The target is a bacterial ABM domain-containing protein: MFARVITVHAQPGKIDEAATVYRDSIIPAAKNQKGFKDAMLLTDPVTGKGISVTLWETEADQKASEASGYVSQQLAKIVPLLAGPPVRESFVVSAKG

The starting binder is a nanobody, numbered sequentially along its chain: QVQLQESGGGLVQAGGSLRLSCAASGNDHRILFTGWYRQAPGKERELVAGITSYGITYYADSVKGRFTISRDNAKNTVYLQMNSLKPEDTAVYYCAVYAVNRRDPSDDYFYWGQGTQVTVSS

Predicted complex (target, then binder):
Amino acid sequence: MFARVITVHAQPGKIDEAATVYRDSIIPAAKNQKGFKDAMLLTDPVTGKGISVTLWETEADQKASEASGYVSQQLAKIVPLLAGPPVRESFVVSAKG
Amino acid sequence: QVQLQESGGGLVQAGGSLRLSCAASGNDHRILFTGWYRQAPGKERELVAGITSYGITYYADSVKGRFTISRDNAKNTVYLQMNSLKPEDTAVYYCAVYAVNRRDPSDDYFYWGQGTQVTVSS
Repeated sequence: MFARVITVHAQPGKIDEAATVYRDSIIPAAKNQKGFKDAMLLTDPVTGKGISVTLWETEADQKASEASGYVSQQLAKIVPLLAGPPVRESFVVSAKG
Repeated sequence: QVQLQESGGGLVQAGGSLRLSCAASGNDHRILFTGWYRQAPGKERELVAGITSYGITYYADSVKGRFTISRDNAKNTVYLQMNSLKPEDTAVYYCAVYAVNRRDPSDDYFYWGQGTQVTVSS
């Protein structure tokens, strides 16, 4: 199982709007992707920092979601709410509870 | 990579107008979003105005009704018309784009211009 982690910083006062877009638009789109397992958005409303964690069945499924343009399409929905560029990283899920 | 050329900054009296331009070049990329950001001394960078590839626009509350973002697709250029300028608008203005490689959509990036100074005197 693999994870894509995307770190963002929202503009002042925009983190709640970003969370709403994540819940109402990004998560539903993710559920249509092959190999999608789960998603969560962690936010710090004081700093405006957000961390999106999406889980994928296989590395191939995760990479296919990037190669198709799906990831950049979802990021384009929130870029107007951000103070700067998102940071994208990939991990193996070595342990999960 | 996309290349950006910003122009149009300068010194202007309060109540005046400036037009910023951000010309993008590079033929293997699709620009999904272009934004004008500003950073005043001692403040965090903020999005002032933005435009998506489909023409949807965004404005900071502080500039609504005074600033207009537009795009000329033939010139691949995004403009920020800034009217009724106030001393509080004084900042370095940065053009930035979010773009994806046309041949490899997993190759996306967020790129900043060098910035142009806008100074509004009272």

Every structure and outcome here is a computed prediction, not a laboratory measurement.

## Positions 58, 98 and 105

The binder's Y58 rests on target P80, Y98 on S72, L75, A76 and V79, and P105 on A67, S68 and G69. Is the predicted effect of Y58→W + Y98→V + P105→I on affinity positive, negative or null?

Negative. The mutant has no reliable docking position. Valine may be too short to cover the helical patch beneath Y98, though any of the three substitutions could be responsible.

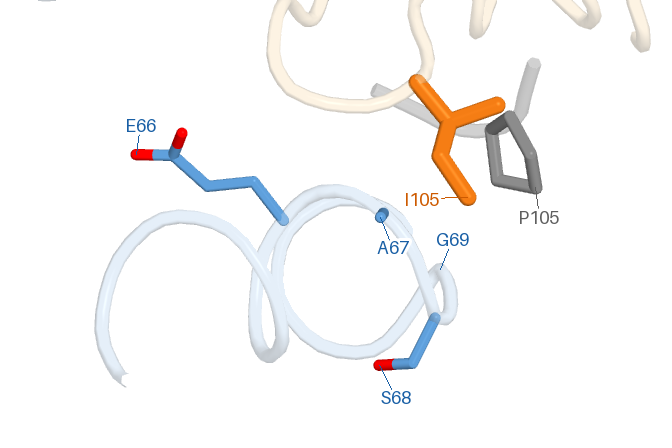
P105→I beside target E66, A67, S68 and G69, with the old side chain gray, the new one orange and target residues blue. Throughout, dashed lines are the polar contacts of just the one model drawn; the discussion ignores those that don't recur across predictions.

## Positions 32 and 108

L32 touches target S72 and A76, while D108 forms a salt bridge with target R88. Is L32→I + D108→P a predicted upgrade for binding?

No, it's a downgrade, and the complex becomes uncertain. Isoleucine branches closer to the backbone and proline cannot pair charges, but their effects aren't separable here.

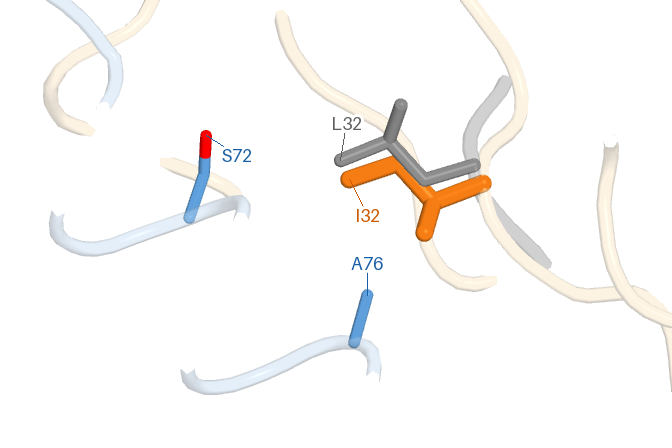
L32→I with target S72 and A76.

## Positions 100 and 108

V100 grazes target S72, and D108 pairs with target R88. What does V100→T + D108→E do to the modelled interaction?

It loosens it, leaving no trustworthy pose. Both substitutions are conservative, and the contacts don't explain the loss.

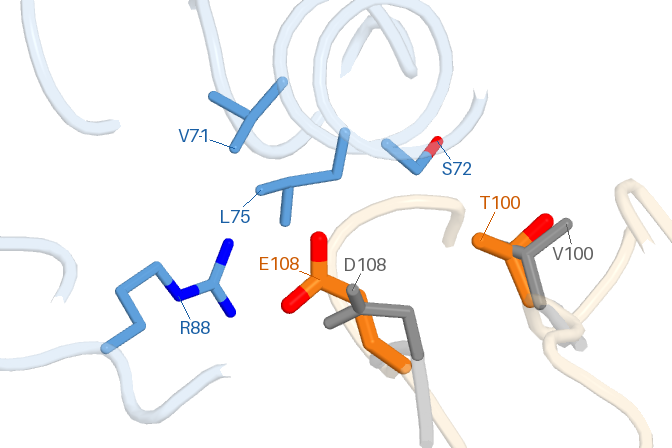
V100→T + D108→E near target V71, S72, L75 and R88.

## Positions 108 and 110

Near D108 and its bridge to target R88, F110 lies against target V79 and P85. What is the predicted binding consequence of D108→E + F110→P?

Decline. Again the placement is unresolved. Proline removes an aromatic ring and restricts the backbone, which may disturb the CDR3 loop.

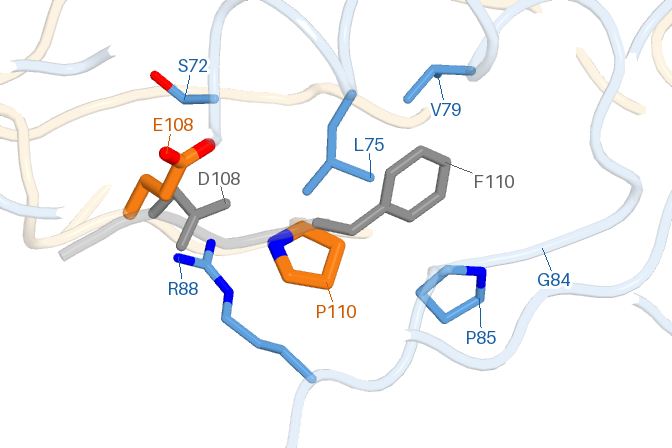
D108→E + F110→P laid onto the earlier pose, near target V79, P85 and R88.

## Positions 105 and 108

P105 sits against target A67, S68 and G69, and D108 holds target R88. Would you expect P105→L + D108→P to loosen the binder's hold?

No, the predicted hold is far tighter, and this mutant becomes the current lead. The pose shifts: L105 contacts target S68 and G69 and hydrogen-bonds through its backbone to S72, which P108 also touches. Binder Y58 gains target L81 and a hydrogen bond to the K77 backbone. Lost are the contacts of F33 with target V79 and Y98 with S72, and L47's hydrogen bond to Q11.

Moving the proline plausibly reshapes CDR3 and frees the backbone NH at 105. D108→P lost ground alongside L32→I, so context seems to matter.

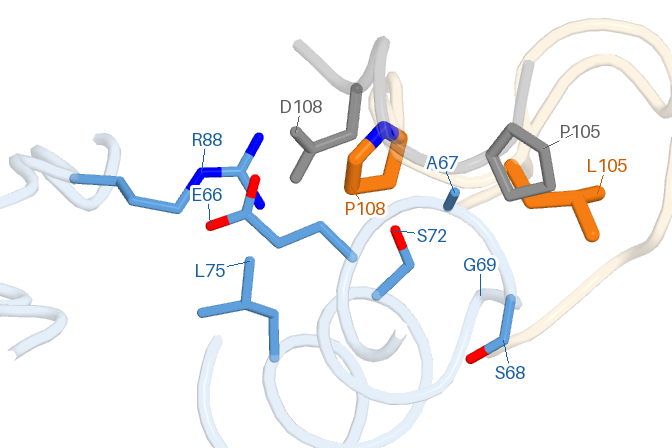
P105→L + D108→P near target S68, G69, S72 and R88.

## Positions 56, 98, 103 and 104

I56 touches target K77, and Y98 covers L75, A76 and V79; R103 and D104 have no lasting target contact. Does I56→K + Y98→F + R103→L + D104→N compromise predicted recognition?

No, recognition improves, and all four carry forward. F98 covers the same patch, while the other three make no stable contact. Binder F33 regains target V79 and D107 forms a salt bridge with R88, though Y58 loses L81. Phenylalanine suits a nonpolar patch, but the gain belongs to the set.

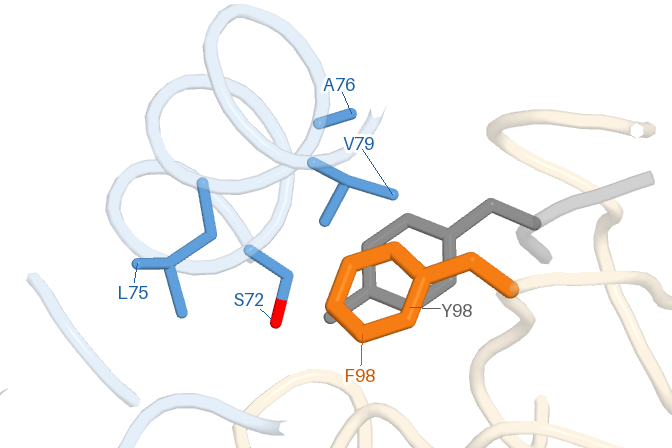
Y98→F with target S72, L75, A76 and V79.

## Positions 98, 105, 106 and 108

F98 covers target L75, A76 and V79, L105 meets S68, G69 and S72, S106 engages E66 and R88, and P108 touches S72. How does F98→I + L105→T + S106→A + P108→Y affect predicted affinity?

Very negatively. The pose shifts, I98 keeps only target V79, and the other new residues merely brush the surface. Binder L32 loses target A76, and D107 loses R88. The altered loop apparently no longer sits flush.

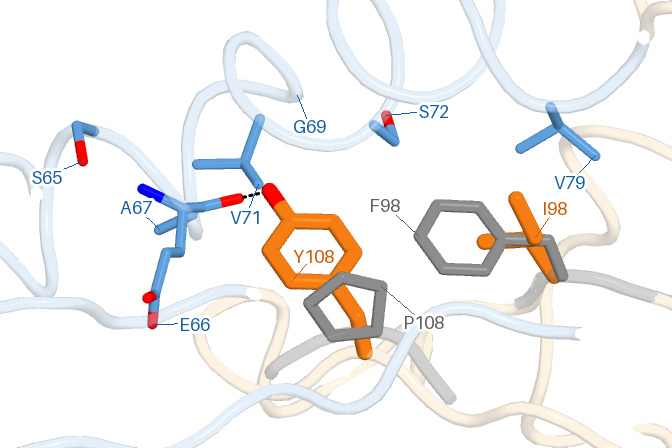
P108→Y + F98→I near target V71, S72 and V79, with the old binder laid onto the new pose.

## Positions 105 to 108

These four binder residues run along target E66, S68, G69, S72 and R88. Is L105→I + S106→R + D107→L + P108→G an upgrade on the current lead?

No, it's a large predicted downgrade, with no credible pose. Likely costs include losing the acid that pairs with target R88, adding a positive charge nearby, and trading rigid proline for flexible glycine.

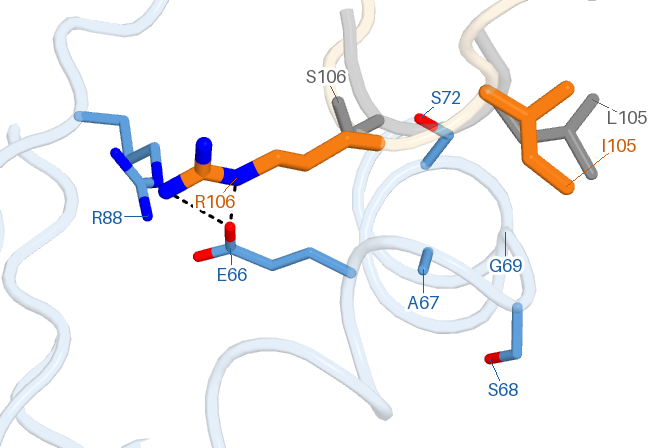
L105→I + S106→R near target E66, S68, G69, S72 and R88.

## Positions 106 and 108

S106 contacts target E66 and hydrogen-bonds through its backbone to R88; P108 touches S72. What does S106→A + P108→D do to the predicted interaction?

It loosens it. A106 keeps those contacts and adds a backbone bond to target E66. D108 hydrogen-bonds to S72 and takes over R88 from D107, while binder V100 and F110 gain packing. The new contacts don't explain the decline; lost proline rigidity might.

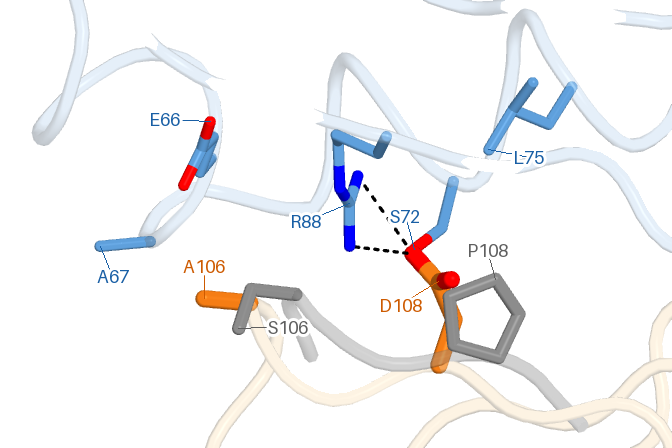
S106→A + P108→D near target E66, S72 and R88.

## Positions 54, 98, 105 and 106

Y54 skims target K77, F98 covers the L75 patch, L105 meets S68 and G69, and S106 touches E66. What word sums up the predicted binding consequence of Y54→R + F98→S + L105→R + S106→I?

Decline, and a steep one. No convincing complex forms in the model. Serine probably leaves the nonpolar patch uncovered, and R54 may repel target K77.

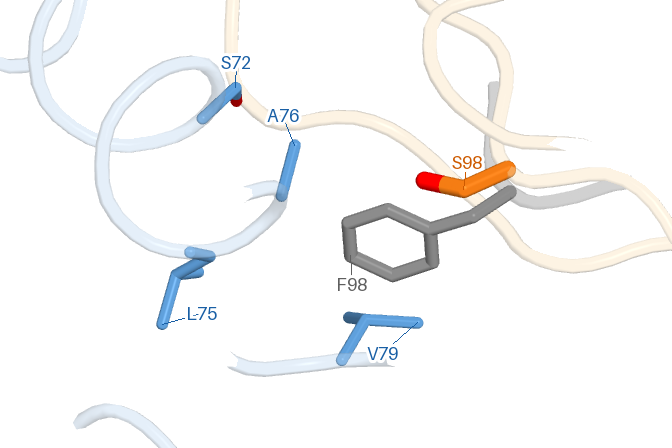
F98→S laid onto the earlier pose, with target S72, L75, A76 and V79.

## Positions 33 and 105

F33 leans on target V79 and P80, and L105 on S68 and G69. Should F33→W + L105→N loosen the hold?

Yes, the predicted hold is much looser and the pose unreliable. Tryptophan may crowd its site, or polar asparagine may replace leucine's packing poorly.

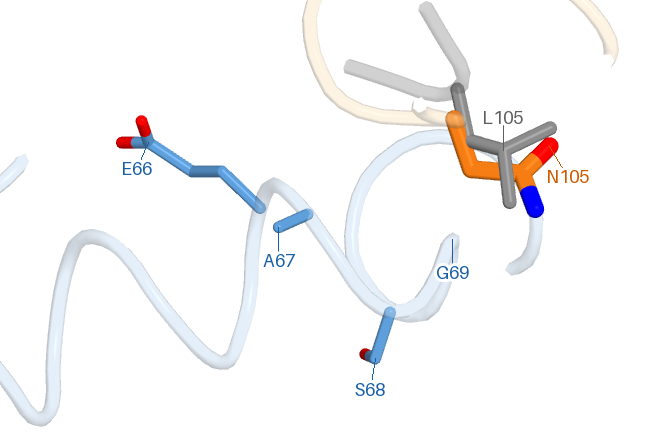
L105→N with target E66, A67, S68 and G69.

## Positions 33, 54, 98 and 106

F33 and F98 together cover target L75, A76, V79 and P80, while Y54 grazes K77 and S106 engages E66 and R88. Does F33→D + Y54→E + F98→D + S106→K compromise recognition?

Yes, severely in the prediction, which finds no dependable docking. Burying two acids against nonpolar side chains is a likely cause, since charges shed water reluctantly.

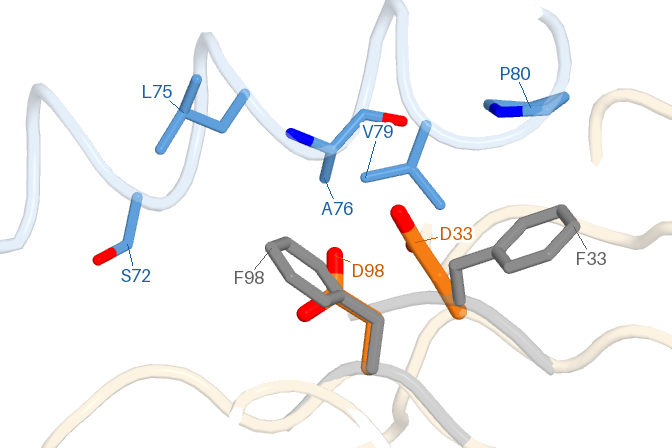
F98→D + F33→D laid onto the earlier pose, with target L75, A76, V79 and P80.

## Positions 98 and 108

F98 lies across target L75, A76 and V79, and P108 against S72. Which way does F98→Y + P108→A move predicted affinity?

Sharply down. Y98 keeps the same partners, but A108 hardly reaches target S72. Binder D107 loses R88, although F110 gains P85. This hints that proline helps position its acidic neighbor, though the added hydroxyl could also contribute.

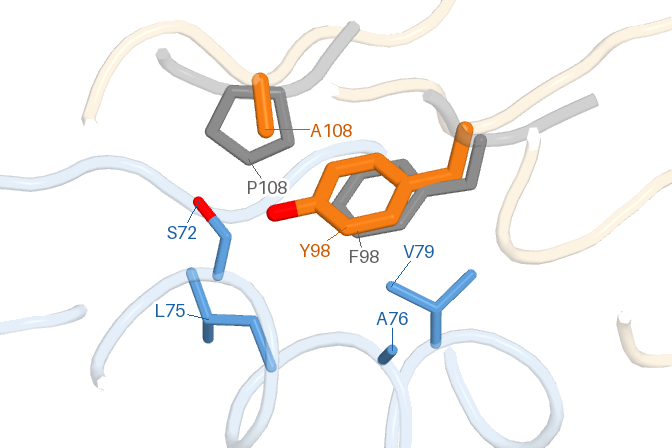
F98→Y + P108→A with target S72, L75, A76 and V79.

## Positions 30, 98, 105 and 108

R30 brushes target Q73, F98 covers the L75 patch, and L105 and P108 both meet S72. Is R30→F + F98→W + L105→T + P108→I a predicted upgrade?

No, it's a major downgrade, with placement left uncertain. A bulkier ring and two β-branched residues may not fit the loop's bound shape.

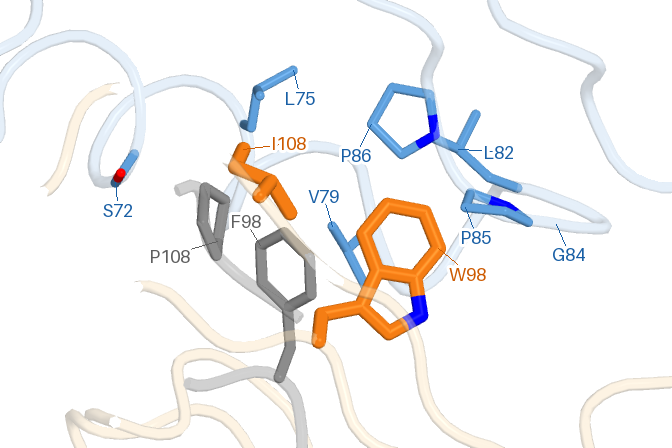
F98→W + P108→I near target S72, L75, V79 and P85.

## Positions 54, 98 and 108

Y54 lightly touches target K77, F98 covers L75, A76 and V79, and P108 meets S72. What does Y54→W + F98→Y + P108→R do to the modelled interaction?

It loosens it, despite new contacts. W54 rests on target A76 and K77, Y98 and R108 hydrogen-bond to S72, and R108 pairs with E66. But R108 also lies near target R88, which loses its bonds to binder S106 and D107. Repulsion there may outweigh the gains.

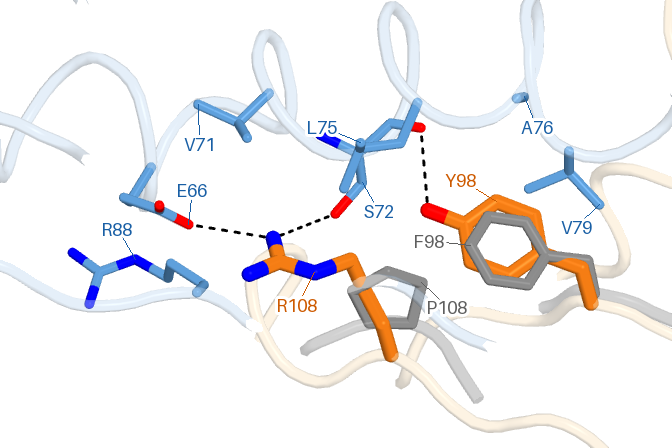
F98→Y + P108→R near target E66, S72, L75 and R88.

## Positions 54 and 106

Y54 only just reaches target K77, while S106 engages E66 and R88. What does Y54→D + S106→A mean for predicted binding?

Improvement, so this becomes the current lead. A106 retains both contacts, suggesting that serine's hydroxyl is dispensable. D54 has no persistent partner, so the contacts don't account for the gain, though distant attraction to target K77 is possible.

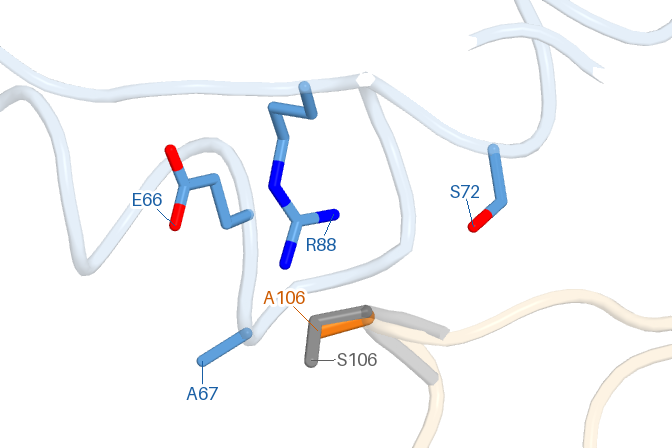
S106→A with target E66, A67, S72 and R88.

## Positions 28, 33 and 110

D28 has no regular target contact, F33 touches target V79 and P80, and F110 touches V79. Would you expect D28→G + F33→M + F110→M to loosen the hold?

No, it's predicted to tighten, and all three carry forward. M33 keeps both partners, M110 only grazes target V79, and G28 makes no steady contact. Flexible methionine may fit more easily, but the contacts reveal no clear cause.

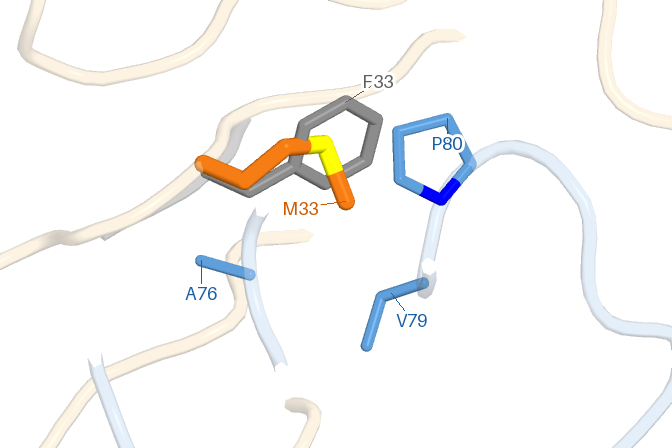
F33→M with target A76, V79 and P80.

## Positions 58 and 59

In the current lead, Y58 rests on target P80 and L81 and hydrogen-bonds to the K77 backbone; Y59 skims K14. Does Y58→A + Y59→V compromise predicted recognition?

Yes, it does. A58 scarcely reaches target P80, and V59 has no stable contact. Losing Y58's ring and hydroxyl is the likeliest reason.

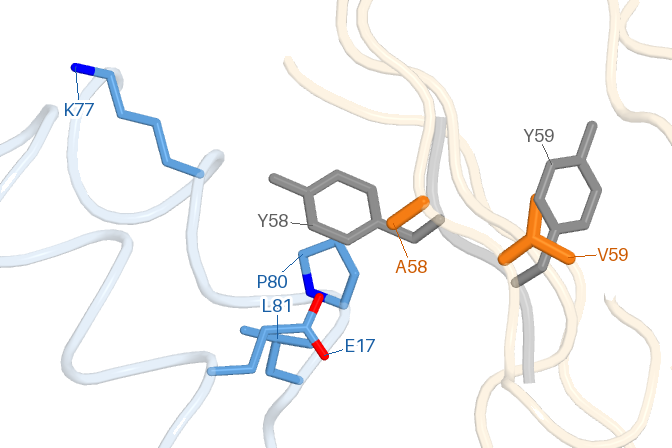
Y58→A + Y59→V near target E17, K77, P80 and L81.

## What this target wants

The best design is the one completed by D28→G + F33→M + F110→M. It has a confidently modelled interface and is predicted to bind far better than the start: QVQLQESGGGLVQAGGSLRLSCAASGNGHRILMTGWYRQAPGKERELVAGITSDGKTYYADSVKGRFTISRDNAKNTVYLQMNSLKPEDTAVYYCAVFAVNRLNLADPYMYWGQGTQVTVSS

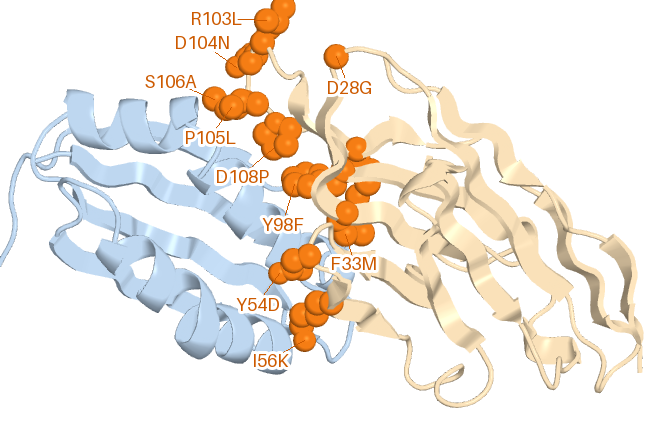
The final complex, with the target pale blue, the binder pale orange and side chains that differ from the start as orange spheres.

The predictions favor nonpolar cover for the target's L75, A76, V79 and P80, supplied by binder F98 and M33, with L32 and L47 at the edges. Tyrosine at 58 adds both packing and a hydrogen bond to the target K77 backbone.

In CDR3, they favor leucine at 105 against target S68 and G69, a small residue at 106 beside E66, an acid at 107 for R88, and proline at 108 against S72. Every mutant replacing that proline fares worse, although each carries other substitutions too.

They disfavor charges on the nonpolar patch, positive side chains near target R88, and shrinking binder positions 58 or 98. Extra contacts alone are no guarantee of better predicted binding, and preserving the loop's shape appears to matter more.